Mutational analysis of a nanobody designed against Dictyostelium lysozyme 4

The target was probable GH family 25 lysozyme 4 from Dictyostelium discoideum, and the sequence used may represent one domain of the protein. The site comprised helical segments and adjoining glycine-rich loops. All structures and effects on binding described here were inferred by computation, and none was observed experimentally.

Target sequence: FSGVDISQGSSVGDFQCMLNQGFEFAIIRGYMETGQVDPEVVNSIACAREAGVEYVDTYLFPCFNCGNPQDQGPALVNYLSGYNANYGMVWLDIESSDWSGDQSANVAFFEGLISGLQSVGAHIGVYTSASQWIPIMGGYTGGSEFPLWYANWDGVQSFDDFSAFGGWSTPAIKQYNDGGSNCGVGYDFNWYPN

Starting nanobody sequence: QWQLVESGGGLVQAGGSLRLSCTASGFPVSKNYMAWYRQTAGNEREWVAFIDPNGKTYYAKSVKGRFTISRDNAKNTVYLQMNSLKPEDTAVYYCATYTEDTGDDYAPEYWGQGTPVTVSS

Backbone model:
């Protein structure tokens, strides 16, 4: 199965174009690293569903510098619930240089994000890569109870490249490329086995 | 049991090159994530590069294109080739590996003693 992830507001026509390219699922940004719910998320989810995308998830890009890890998940989930948005998983996007050099402090922040999402009943996954996770979290394995959406931009639709990290021995989704642009918005390329 | 020993540090002029070595004992470098970190005075250790069990290499933004991590599995040794050195690369360089562990620290569990690198202008 192939799918997209998107950080821009997207229309029904954009998602129809993506379906015509053979993409079958979408993961839409719901929370921005600025500490705010993405104002486009409700409309983009609705447009994906109207276009006929069967599997629609959202992702949360944490605001590490905001210092409120327990609040960010509820902010997103309660916003989506208020509009009756129809989505599946919330993926925590663990990346960027904004995290501290103190891995124990980073783990505490991550566990706060998880606690917040659990408090509102979210189905949680983790988006990351070895090159992001290891400098941020070190040897921590507590994320491994959640499905892994990992990034490796080798252009190959396979898990054969996967090296275990963070307690994950098997990934759920691979982000295998970036730079999709032929449907009116930028998107990245994702895959998981049938 | 597990030990890491760095060597190859020294004094070098800006624009120059150094190659650091890290010899492991007690475990195979080929089956572990092997990393280089560095530490400047008064600061936390910062990640520089690592190599995964499949041999894929990863770099911090500040060194990408200038530094190359590699390994020689027969010698159980990891290398850091540092080119186009700048004064801001002055630091103590540490070889590290980590095990998956439920401890409180989460930093790499095994570290070498460090090898100092000084880049003069």
């Amino acid at each position: 199965f192939s799918g997209v992830d998107i950080s821009q507001g997207s229309s029904v026509g954009d998602f129809q174009c993506m379906l015509n390219q053979g993409f079958e699922f979408a993961i839409i940004r719901g929370y921005m690293e600025t500490g705010q719910v993405d104002p486009e998320v409700v409309n983009s989810i609705a447009c994906a569903r109207e276009a006929g995308v069967e599997y629609v998830d959202t992702y949360l890009f944490p605001c590490f510098n905001c210092g409120n890890p327990q609040d960010q998940g509820p902010a997103l989930v309660n916003y989506l619930s208020g509009y009756n948005a129809n989505y599946g998983m919330v993926w925590l996007d663990i990346e960027s240089s904004d995290w501290s050099g103190d891995q124990s402090a980073n783990v505490a922040f991550f566990e706060g994000l998880i606690s917040g999402l659990q408090s509102v009943g979210a189905h949680i996954g983790v988006y990351t890569s070895a090159s992001q996770w290891i400098p941020i979290m070190g040897g921590y394995t507590g994320g491994s109870e959640f499905p892994l959406w990992y990034a490796n931009w080798d252009g190959v639709q396979s898990f054969d490249d996967f090296s275990a990290f963070g307690g994950w021995s098997t990934p759920a989704i691979k982000q295998y490329n970036d730079g999709g642009s032929n449907c009116g918005v930028g998107y990245d390329f994702n895959w998981y086995p049938n | 049991q597990w030990q890491l020993v760095e060597s190859g540090g020294g004094l070098v002029q800006a624009g120059g090159s150094l190659r650091l070595s890290c010899t492991a004992s007690g475990f195979p470098v080929s089956k572990n994530y092997m990393a280089w970190y560095r530490q400047t005075a008064g600061n936390e250790r910062e990640w520089v590069a690592f190599i995964d069990p499949n041999g894929k290499t990863y770099y911090a933004k500040s060194v990408k294109g200038r530094f190359t991590i590699s390994r020689d599995n027969a010698k159980n040794t990891v290398y850091l080739q540092m080119n186009s050195l700048k004064p801001e690369d002055t630091a103590v360089y540490y070889c590290a590996t980590y095990t998956e562990d439920t401890g409180d620290d989460y930093a790499p569990e095994y570290w070498g003693q460090g090898t100092p690198v000084t880049v003069s202008s």

In the starting model, the nanobody's binding loops (CDR1 to CDR3) and its framework residue Trp47 met the helix bearing target Ala130, Ser131, Ile134 and Pro135. Contacts extended to the target loops Gly138–Thr141 and Ser163–Gly167. Each variant was made from the current lead, the best design at that point. Residues are numbered sequentially along each chain, not by an antibody scheme, and belong to the binder unless assigned to the target.

Variant 1. Phe50→Tyr was combined with Tyr98→Lys. Phe50 (CDR2) had rested against target Ala130, Ser131 and Ile134, and Tyr98 (CDR3) against target Ile134, Gly138 and Gly139. For this pair, predicted binding was lower, and the starting design was kept. No reliable pose emerged. Adding a hydroxyl and a charge around target Ile134 may have disturbed nonpolar packing, although the two effects could not be separated.

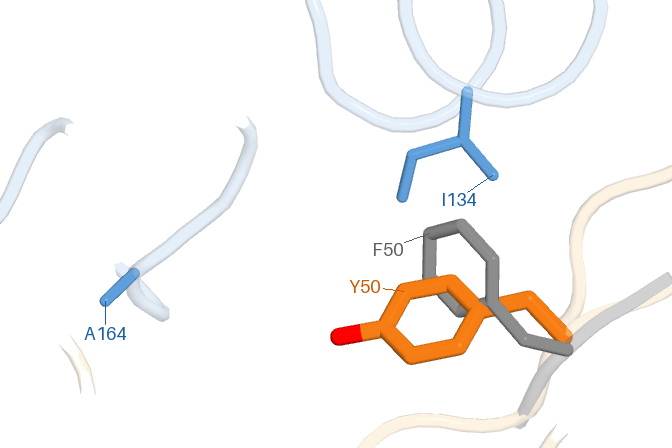
Phe50→Tyr near target Ile134 and Ala164, with the previous binder overlaid on the new pose (old side chain gray, new side chain orange, target residues blue). Each close-up shows one of several predicted models, with close polar atoms joined by dashes; the text goes by what most predictions agree on, which may be fewer bonds.

Variant 2. The mutations were Tyr58→Phe in CDR2 and Asp101→Ser and Pro108→Tyr in CDR3. Tyr58 had contacted target Ser131, Asp101 had shared a backbone hydrogen bond with target Gly139, and Pro108 had grazed target Gln103. In the model, the set appeared to hurt binding, and it was dropped. The binder could not be placed with confidence, leaving the cause unresolved.

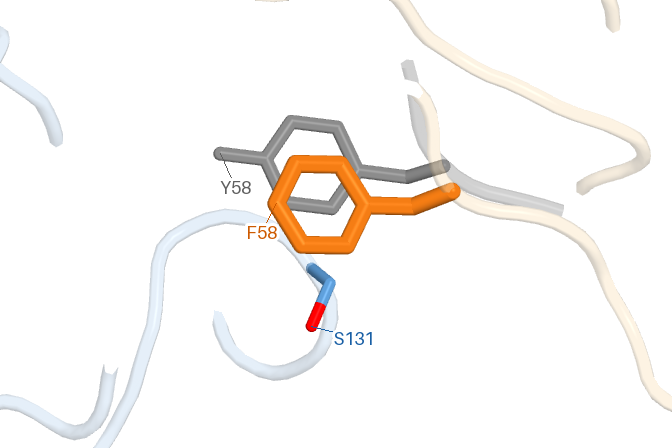
Tyr58→Phe beside target Ser131.

Variant 3. Tyr58→Asn was paired with Glu100→Phe. Tyr58 had lain against target Ser131, while Glu100 (CDR3) had contacted target Thr141 and hydrogen-bonded to the backbone of target Gly167. The computed verdict was a gain, and this variant became the current lead. In a shifted pose, Asn58 hydrogen-bonded to the backbone of target Ser131, and Phe100 settled against target Ile134, Gly139, Phe165 and Gly166. Among other changes, Tyr37 gained a hydrogen bond to target Gln103 and Asn54 lost one to target Ser163. The largely nonpolar patch probably suited a phenyl ring better than a carboxylate, but either mutation could have contributed.

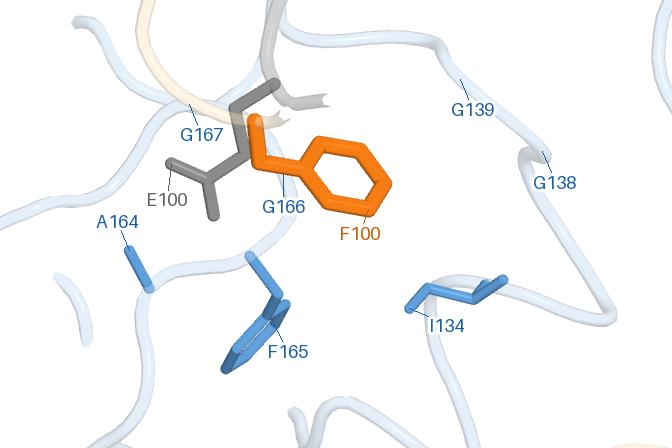
Glu100→Phe among target Ile134, Gly139, Phe165 and Gly166, with the previous binder overlaid on the new pose.

Variant 4. Phe50→Tyr was combined with Tyr106→Met. Phe50 had covered target Ala130, Ser131 and Ile134, and Tyr106 (CDR3) had leaned on target Tyr140. With these swapped in, the nanobody was predicted to bind far more weakly, and neither was kept. The pose was uncertain. Burial of a hydroxyl against the helix and loss of an aromatic contact were both plausible causes.

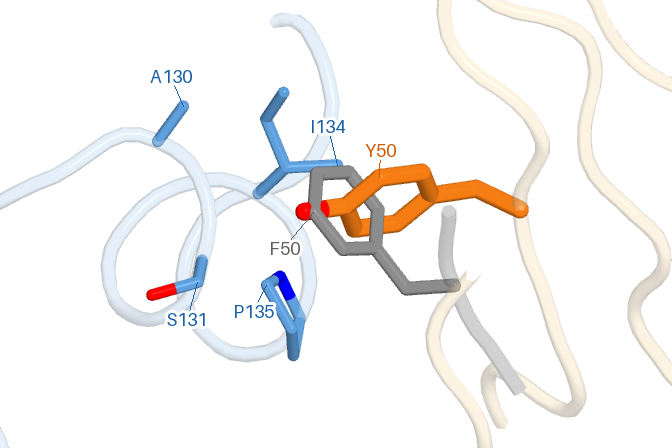
Phe50→Tyr against target Ala130, Ser131, Ile134 and Pro135.

Variant 5. Tyr33→Trp was introduced with Gly103→Glu. Tyr33 (CDR1) had spanned target Ala130, Ile134 and Ser163–Phe165, hydrogen-bonding to the target backbone at Ser163 and Ala164. Gly103 (CDR3) had made no stable contact. For these mutations, predicted binding was much lower, and the current lead stood. No dependable pose was found. Tryptophan is bulkier than tyrosine and lacks its hydroxyl, so it may have fitted poorly, while replacing glycine could have restricted CDR3.

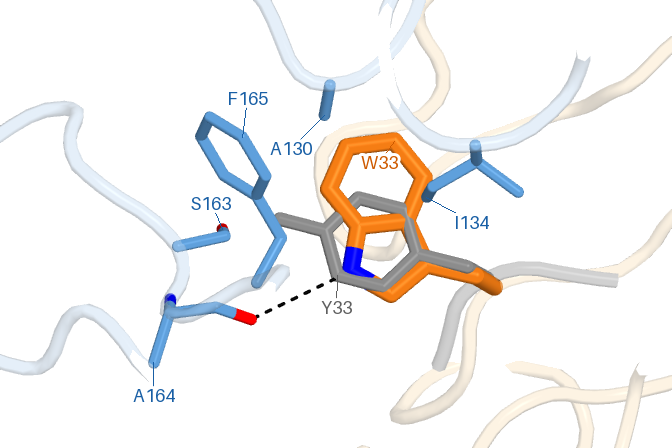
Tyr33→Trp among target Ala130, Ile134, Ser163, Ala164 and Phe165.

Variant 6. Phe100→Asp and Thr102→Asp were both placed in CDR3. Phe100 had covered target Ile134, Gly139, Phe165 and Gly166, and Thr102 had brushed target Gly167. The pair appeared to hurt modelled binding severely and was discarded. The binding mode was unresolved, but stripping water from a carboxylate to set it against a nonpolar surface would probably have been costly.

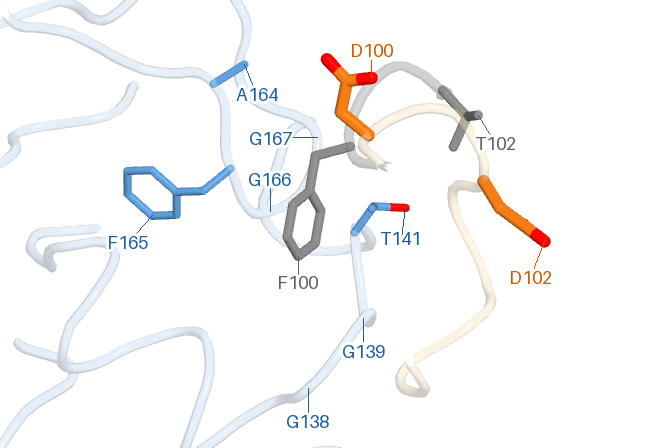
Phe100→Asp and Thr102→Asp near target Gly139, Thr141, Phe165, Gly166 and Gly167.

Variant 7. Gly55→Asp accompanied Phe100→Thr. Gly55 (CDR2) had no regular partner, whereas Phe100 had occupied the patch around target Ile134 and Phe165. The computed effect was about neutral, and the current lead was retained. The pose moved, with Thr100 contacting target Ser163 and sharing a backbone hydrogen bond with target Ala164. Glu44 and Lys56 gained hydrogen bonds to target Ser104 and Ser131, respectively, while Tyr33 lost its hold on target Ala164. The new contacts may have offset the loss of the ring.

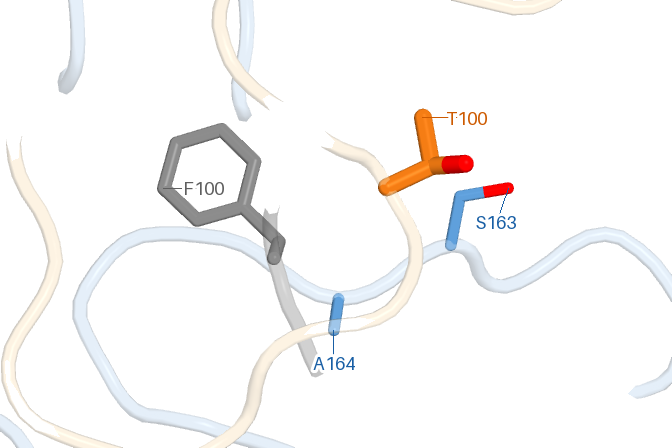
Phe100→Thr beside target Ser163 and Ala164, with the previous binder overlaid on the new pose.

Variant 8. Pro28→Thr was paired with Phe100→Glu. Pro28 (CDR1) had made no lasting contact, and Phe100 had lain on target Ile134, Gly139, Phe165 and Gly166. With both in place, the nanobody became a far weaker predicted binder, and the variant was set aside. No pose was trustworthy. A charge facing the nonpolar patch was a likely cause, though an effect on CDR1 shape was not excluded.

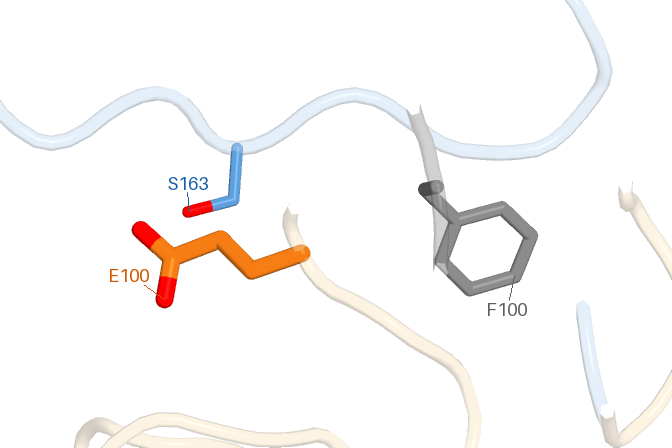
Phe100→Glu near target Ser163, with the previous binder overlaid on the new pose.

Variant 9. The mutations were Tyr33→Leu, Pro53→Leu and Asp104→His. Tyr33 had bridged the target's helix and its Ser163–Phe165 loop, Pro53 (CDR2) had skimmed target Ser163, and the backbone of Asp104 (CDR3) had hydrogen-bonded to target Thr141. For this set, computed binding was much lower, and none was retained. The complex was poorly defined. Leucine cannot form tyrosine's side-chain hydrogen bonds, which may explain part of the loss.

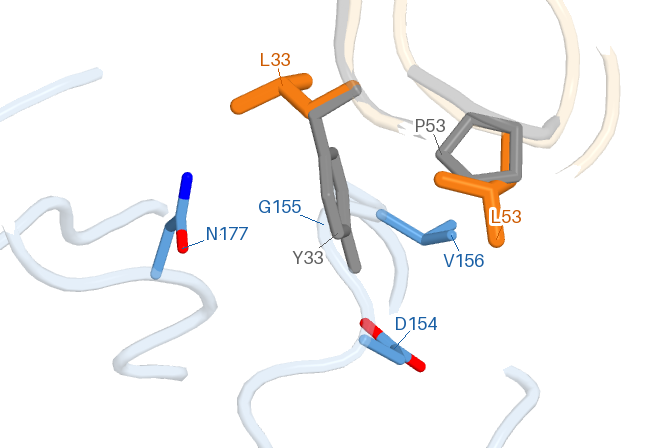
Tyr33→Leu and Pro53→Leu with target Asp154, Gly155, Val156 and Asn177, the previous binder overlaid on the new pose.

Variant 10. Thr57→Lys was combined with Asp105→Lys. Thr57 (CDR2) had no stable contact, and Asp105 (CDR3) had hydrogen-bonded through its backbone to target Thr141. The pair appeared to help predicted binding, and this variant became the current lead. Lys105 preserved those backbone bonds, lay against target Tyr140 and formed a salt bridge with target Glu111. Lys57 found no partner. The long, positive side chain at position 105 was therefore the likelier contributor, although it was not tested alone.

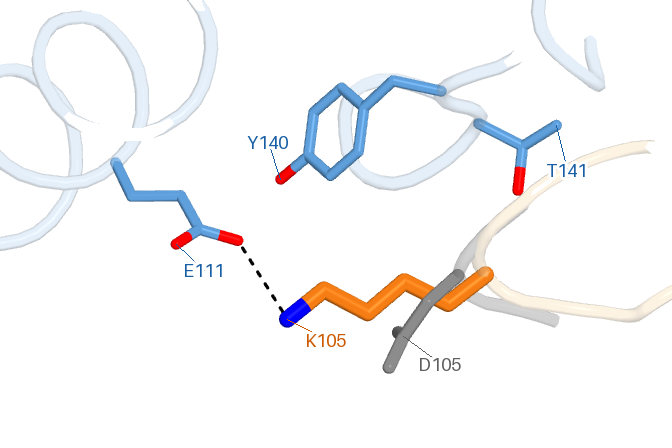
Asp105→Lys with target Glu111, Tyr140 and Thr141.

Variant 11. Lys56→Asn was paired with Asp101→Glu. Lys56 (CDR2) had only grazed target Ser131, and Asp101 had no persistent contact in the current lead. The predicted verdict was roughly neutral, and neither mutation was adopted. Neither new residue engaged the target. Elsewhere, Tyr33 and Pro53 gained packing against target Ser163 while Phe50 lost it against target Ile134 and Pro135, so gains and losses may have cancelled.

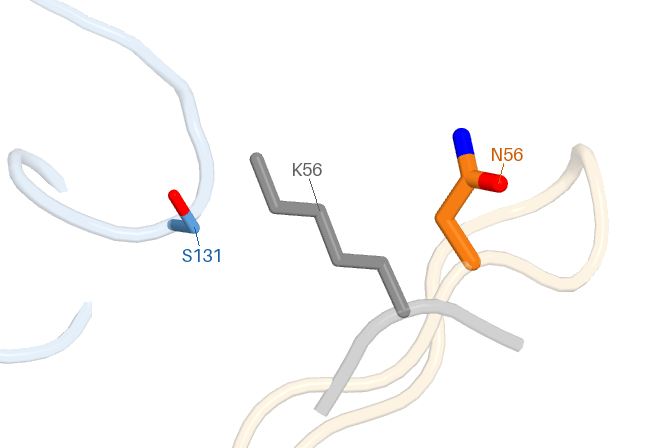
Lys56→Asn near target Ser131.

Variant 12. Asn58→Lys was introduced with Phe100→Glu. Asn58 had hydrogen-bonded to the backbone of target Ser131, and Phe100 had covered the patch around target Ile134 and Phe165. After these swaps, the nanobody was expected to bind far more weakly, and the current lead was unchanged. No convincing pose was obtained. Loss of the hydrogen bond may have compounded the cost of an acid at position 100.

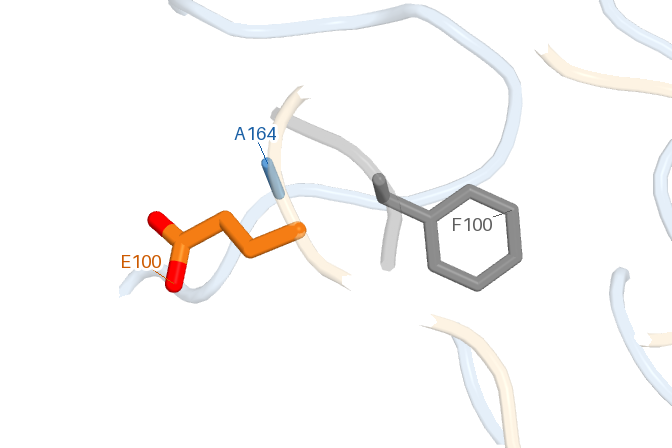
Phe100→Glu near target Ala164, with the previous binder overlaid on the new pose.

Variant 13. CDR3 received Phe100→Glu, Asp104→Gly and Lys105→Thr. Phe100 had occupied the nonpolar patch, the backbones of Asp104 and Lys105 had bonded to target Thr141, and Lys105 had also engaged target Glu111 and Tyr140. For this combination, predicted binding was much lower, and it was rejected. The binder's placement was uncertain. Threonine could not supply the salt bridge, glycine may have loosened the loop, and glutamate probably matched the patch poorly.

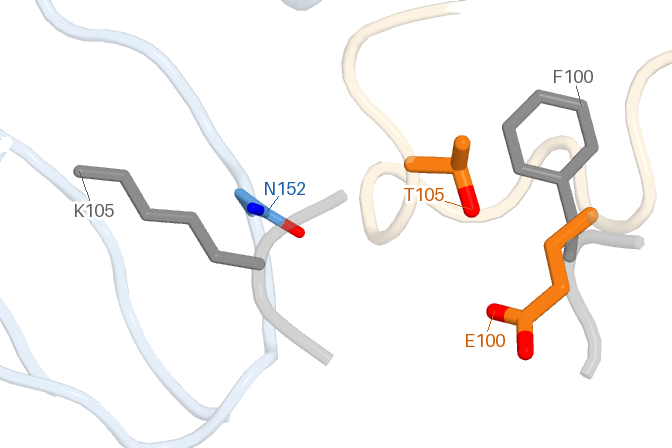
Phe100→Glu and Lys105→Thr with target Asn152, the previous binder overlaid on the new pose.

Variant 14. The mutations were Phe50→Ser, Asn58→Tyr and Ala107→Tyr. Phe50 had contacted target Ala130, Ser131, Ile134 and Pro135, and Asn58 the backbone of target Ser131. Ala107 (CDR3) had sat against target Gly139, sharing a backbone hydrogen bond. The set appeared to hurt computed binding greatly and was dropped. Without a reliable pose, lost packing at position 50, a lost hydrogen bond at 58 and crowding at 107 all remained possible.

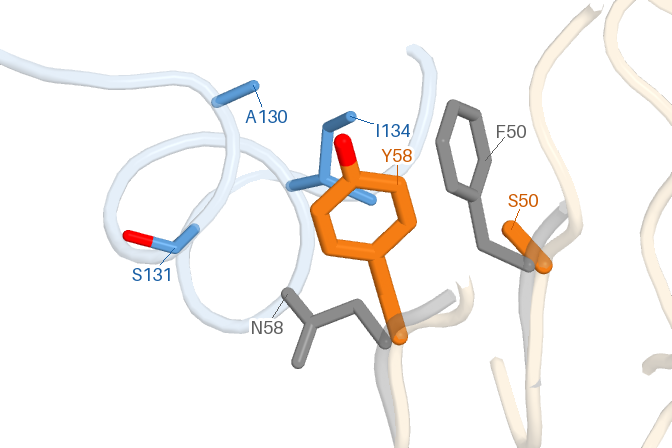
Asn58→Tyr and Phe50→Ser near target Ala130, Ser131 and Ile134, with the previous binder overlaid on the new pose.

Variant 15. Asn54→Gly and Lys56→Asn in CDR2 were combined with Pro108→Glu in CDR3. Lys56 had lightly touched target Ser131, and the others had no consistent contact. The computed verdict was a gain, and this variant became the current lead. None of the new residues made a stable contact with the target, so direct interactions did not explain the result.

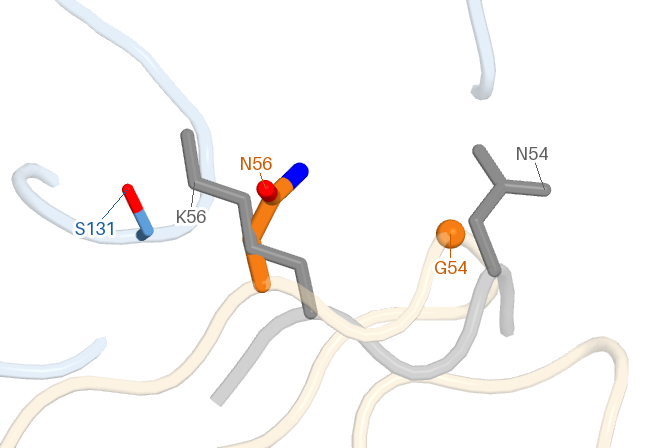
Lys56→Asn and Asn54→Gly near target Ser131.

Variant 16. Phe100→Glu was paired with Lys105→Val. Phe100 had contacted target Ile134, Gly139, Thr141, Phe165 and Gly166, and Lys105 had engaged target Glu111, Tyr140 and Thr141. With these substituted, the nanobody ended up a far weaker predicted binder, and neither was carried forward. The pose could not be established, but nonpolar packing and the salt bridge were presumably lost together.

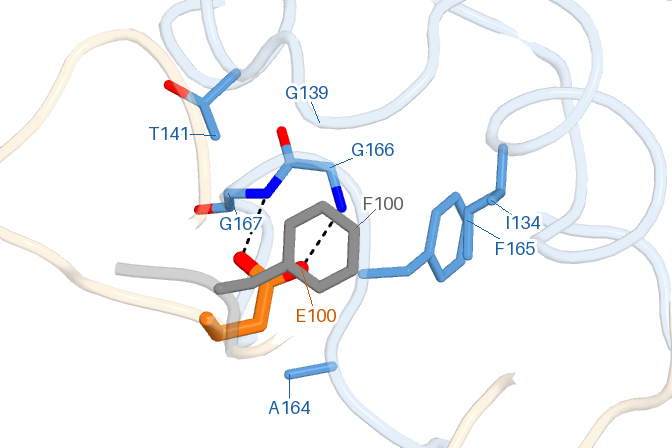
Phe100→Glu among target Ile134, Gly139, Thr141, Phe165 and Gly166.

Variant 17. Phe100→Glu was combined with Thr102→Gly. Phe100 had covered the same patch, and Thr102 had rested on target Gly167. For this pair, modelled binding was much lower, and the current lead stood. Glu100 contacted target Ala164 and Phe165 and hydrogen-bonded to the backbone of target Gly167, but lacked the ring's packing against target Ile134 and Gly139. Gly102 had no stable partner. The new hydrogen bond apparently did not compensate for the lost packing.

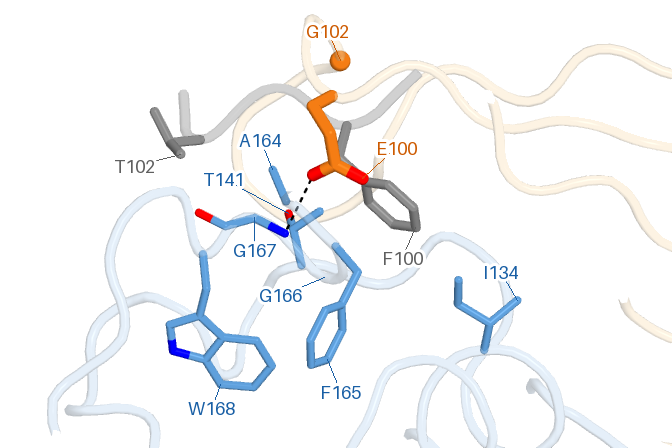
Phe100→Glu and Thr102→Gly near target Ile134, Thr141, Ala164, Phe165 and Gly167.

Variant 18. Phe50→Thr accompanied Lys105→Arg. Phe50 had covered target Ala130, Ser131, Ile134 and Pro135, and Lys105 had engaged target Glu111, Tyr140 and Thr141. The pair appeared to hurt predicted binding severely and was discarded. Arg105 kept the lysine's interactions, adding a hydrogen bond to target Tyr140 and contact with target Gly142. Thr50 reached only target Ile134, and Tyr33 lost its hydrogen bonds to the target backbone. The smaller residue at position 50 was thus the more probable cause.

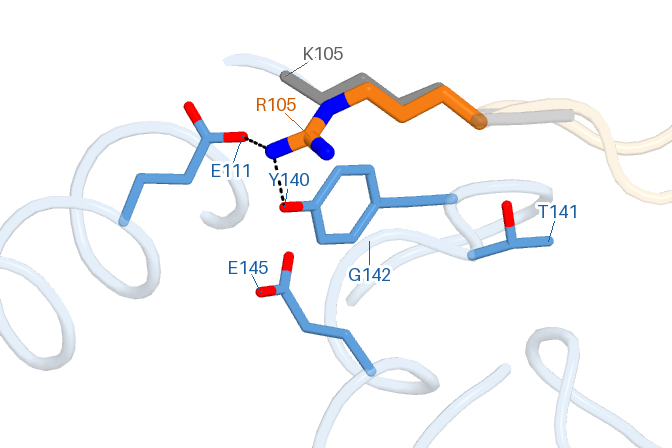
Lys105→Arg with target Glu111, Tyr140, Thr141, Gly142 and Glu145.

Variant 19. Tyr98→Asn was paired with Asp101→Thr. Tyr98 had lain across target Ile134, Gly138 and Gly139, and Asp101 had brushed target Thr141. The computed verdict was a large loss, and the current lead was kept. Asn98 scarcely reached the tyrosine's former partners, and Thr101 made no stable contact. A short amide probably could not replace a broad ring on this glycine-rich surface.

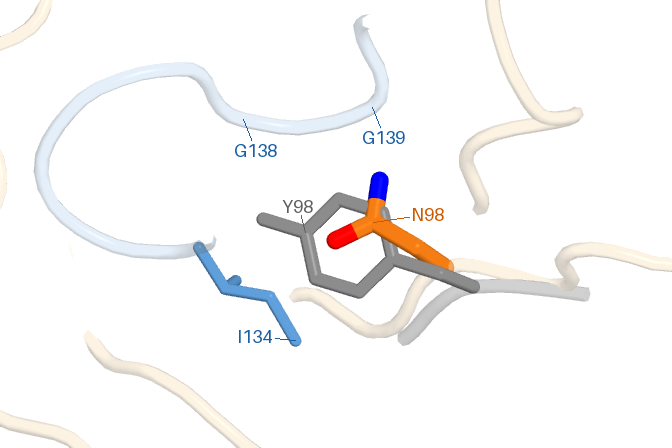
Tyr98→Asn beside target Ile134, Gly138 and Gly139.

Variant 15 was the best design overall and was predicted to bind far better than the starting nanobody, with an interface modelled at moderate confidence. It carried Asn54→Gly, Lys56→Asn, Thr57→Lys, Tyr58→Asn, Glu100→Phe, Asp105→Lys and Pro108→Glu.

Final nanobody sequence: QWQLVESGGGLVQAGGSLRLSCTASGFPVSKNYMAWYRQTAGNEREWVAFIDPGGNKNYAKSVKGRFTISRDNAKNTVYLQMNSLKPEDTAVYYCATYTFDTGDKYAEEYWGQGTPVTVSS

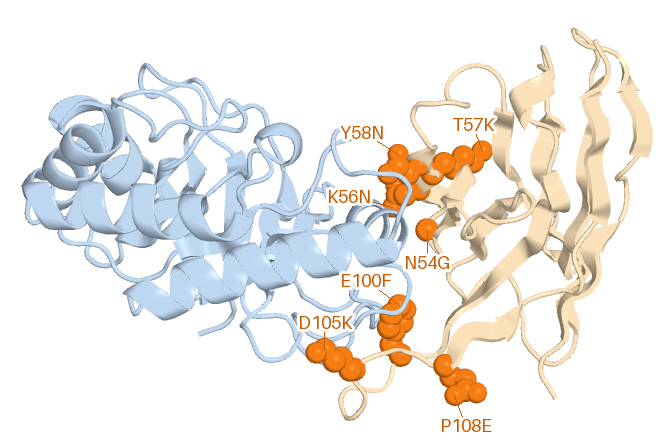
The final complex, with the target pale blue, the binder pale orange and side chains that differ from the start shown as orange spheres.

Overall, the predictions favored aromatic side chains gathered around target Ile134, although no mutation was tested singly. Tyr33 combined packing with hydrogen bonds to the backbone of target Ser163 and Ala164, Phe50 covered the helix alongside Trp47, and Tyr98 lay over target Gly138 and Gly139. Position 100 favored an uncharged residue: phenylalanine reached target Ile134 and Phe165, while threonine was tolerated with Gly55→Asp in a shifted pose.

Around this core, the favored designs had asparagine at position 58 bonded to the backbone of target Ser131, a long positive side chain at 105 facing target Glu111, and a CDR3 backbone paired with target Gly139 and Thr141. The predictions argued against an acidic residue at position 100 and against replacing Tyr33, Phe50 or Tyr98, including the aromatic replacements tried at positions 33 and 50.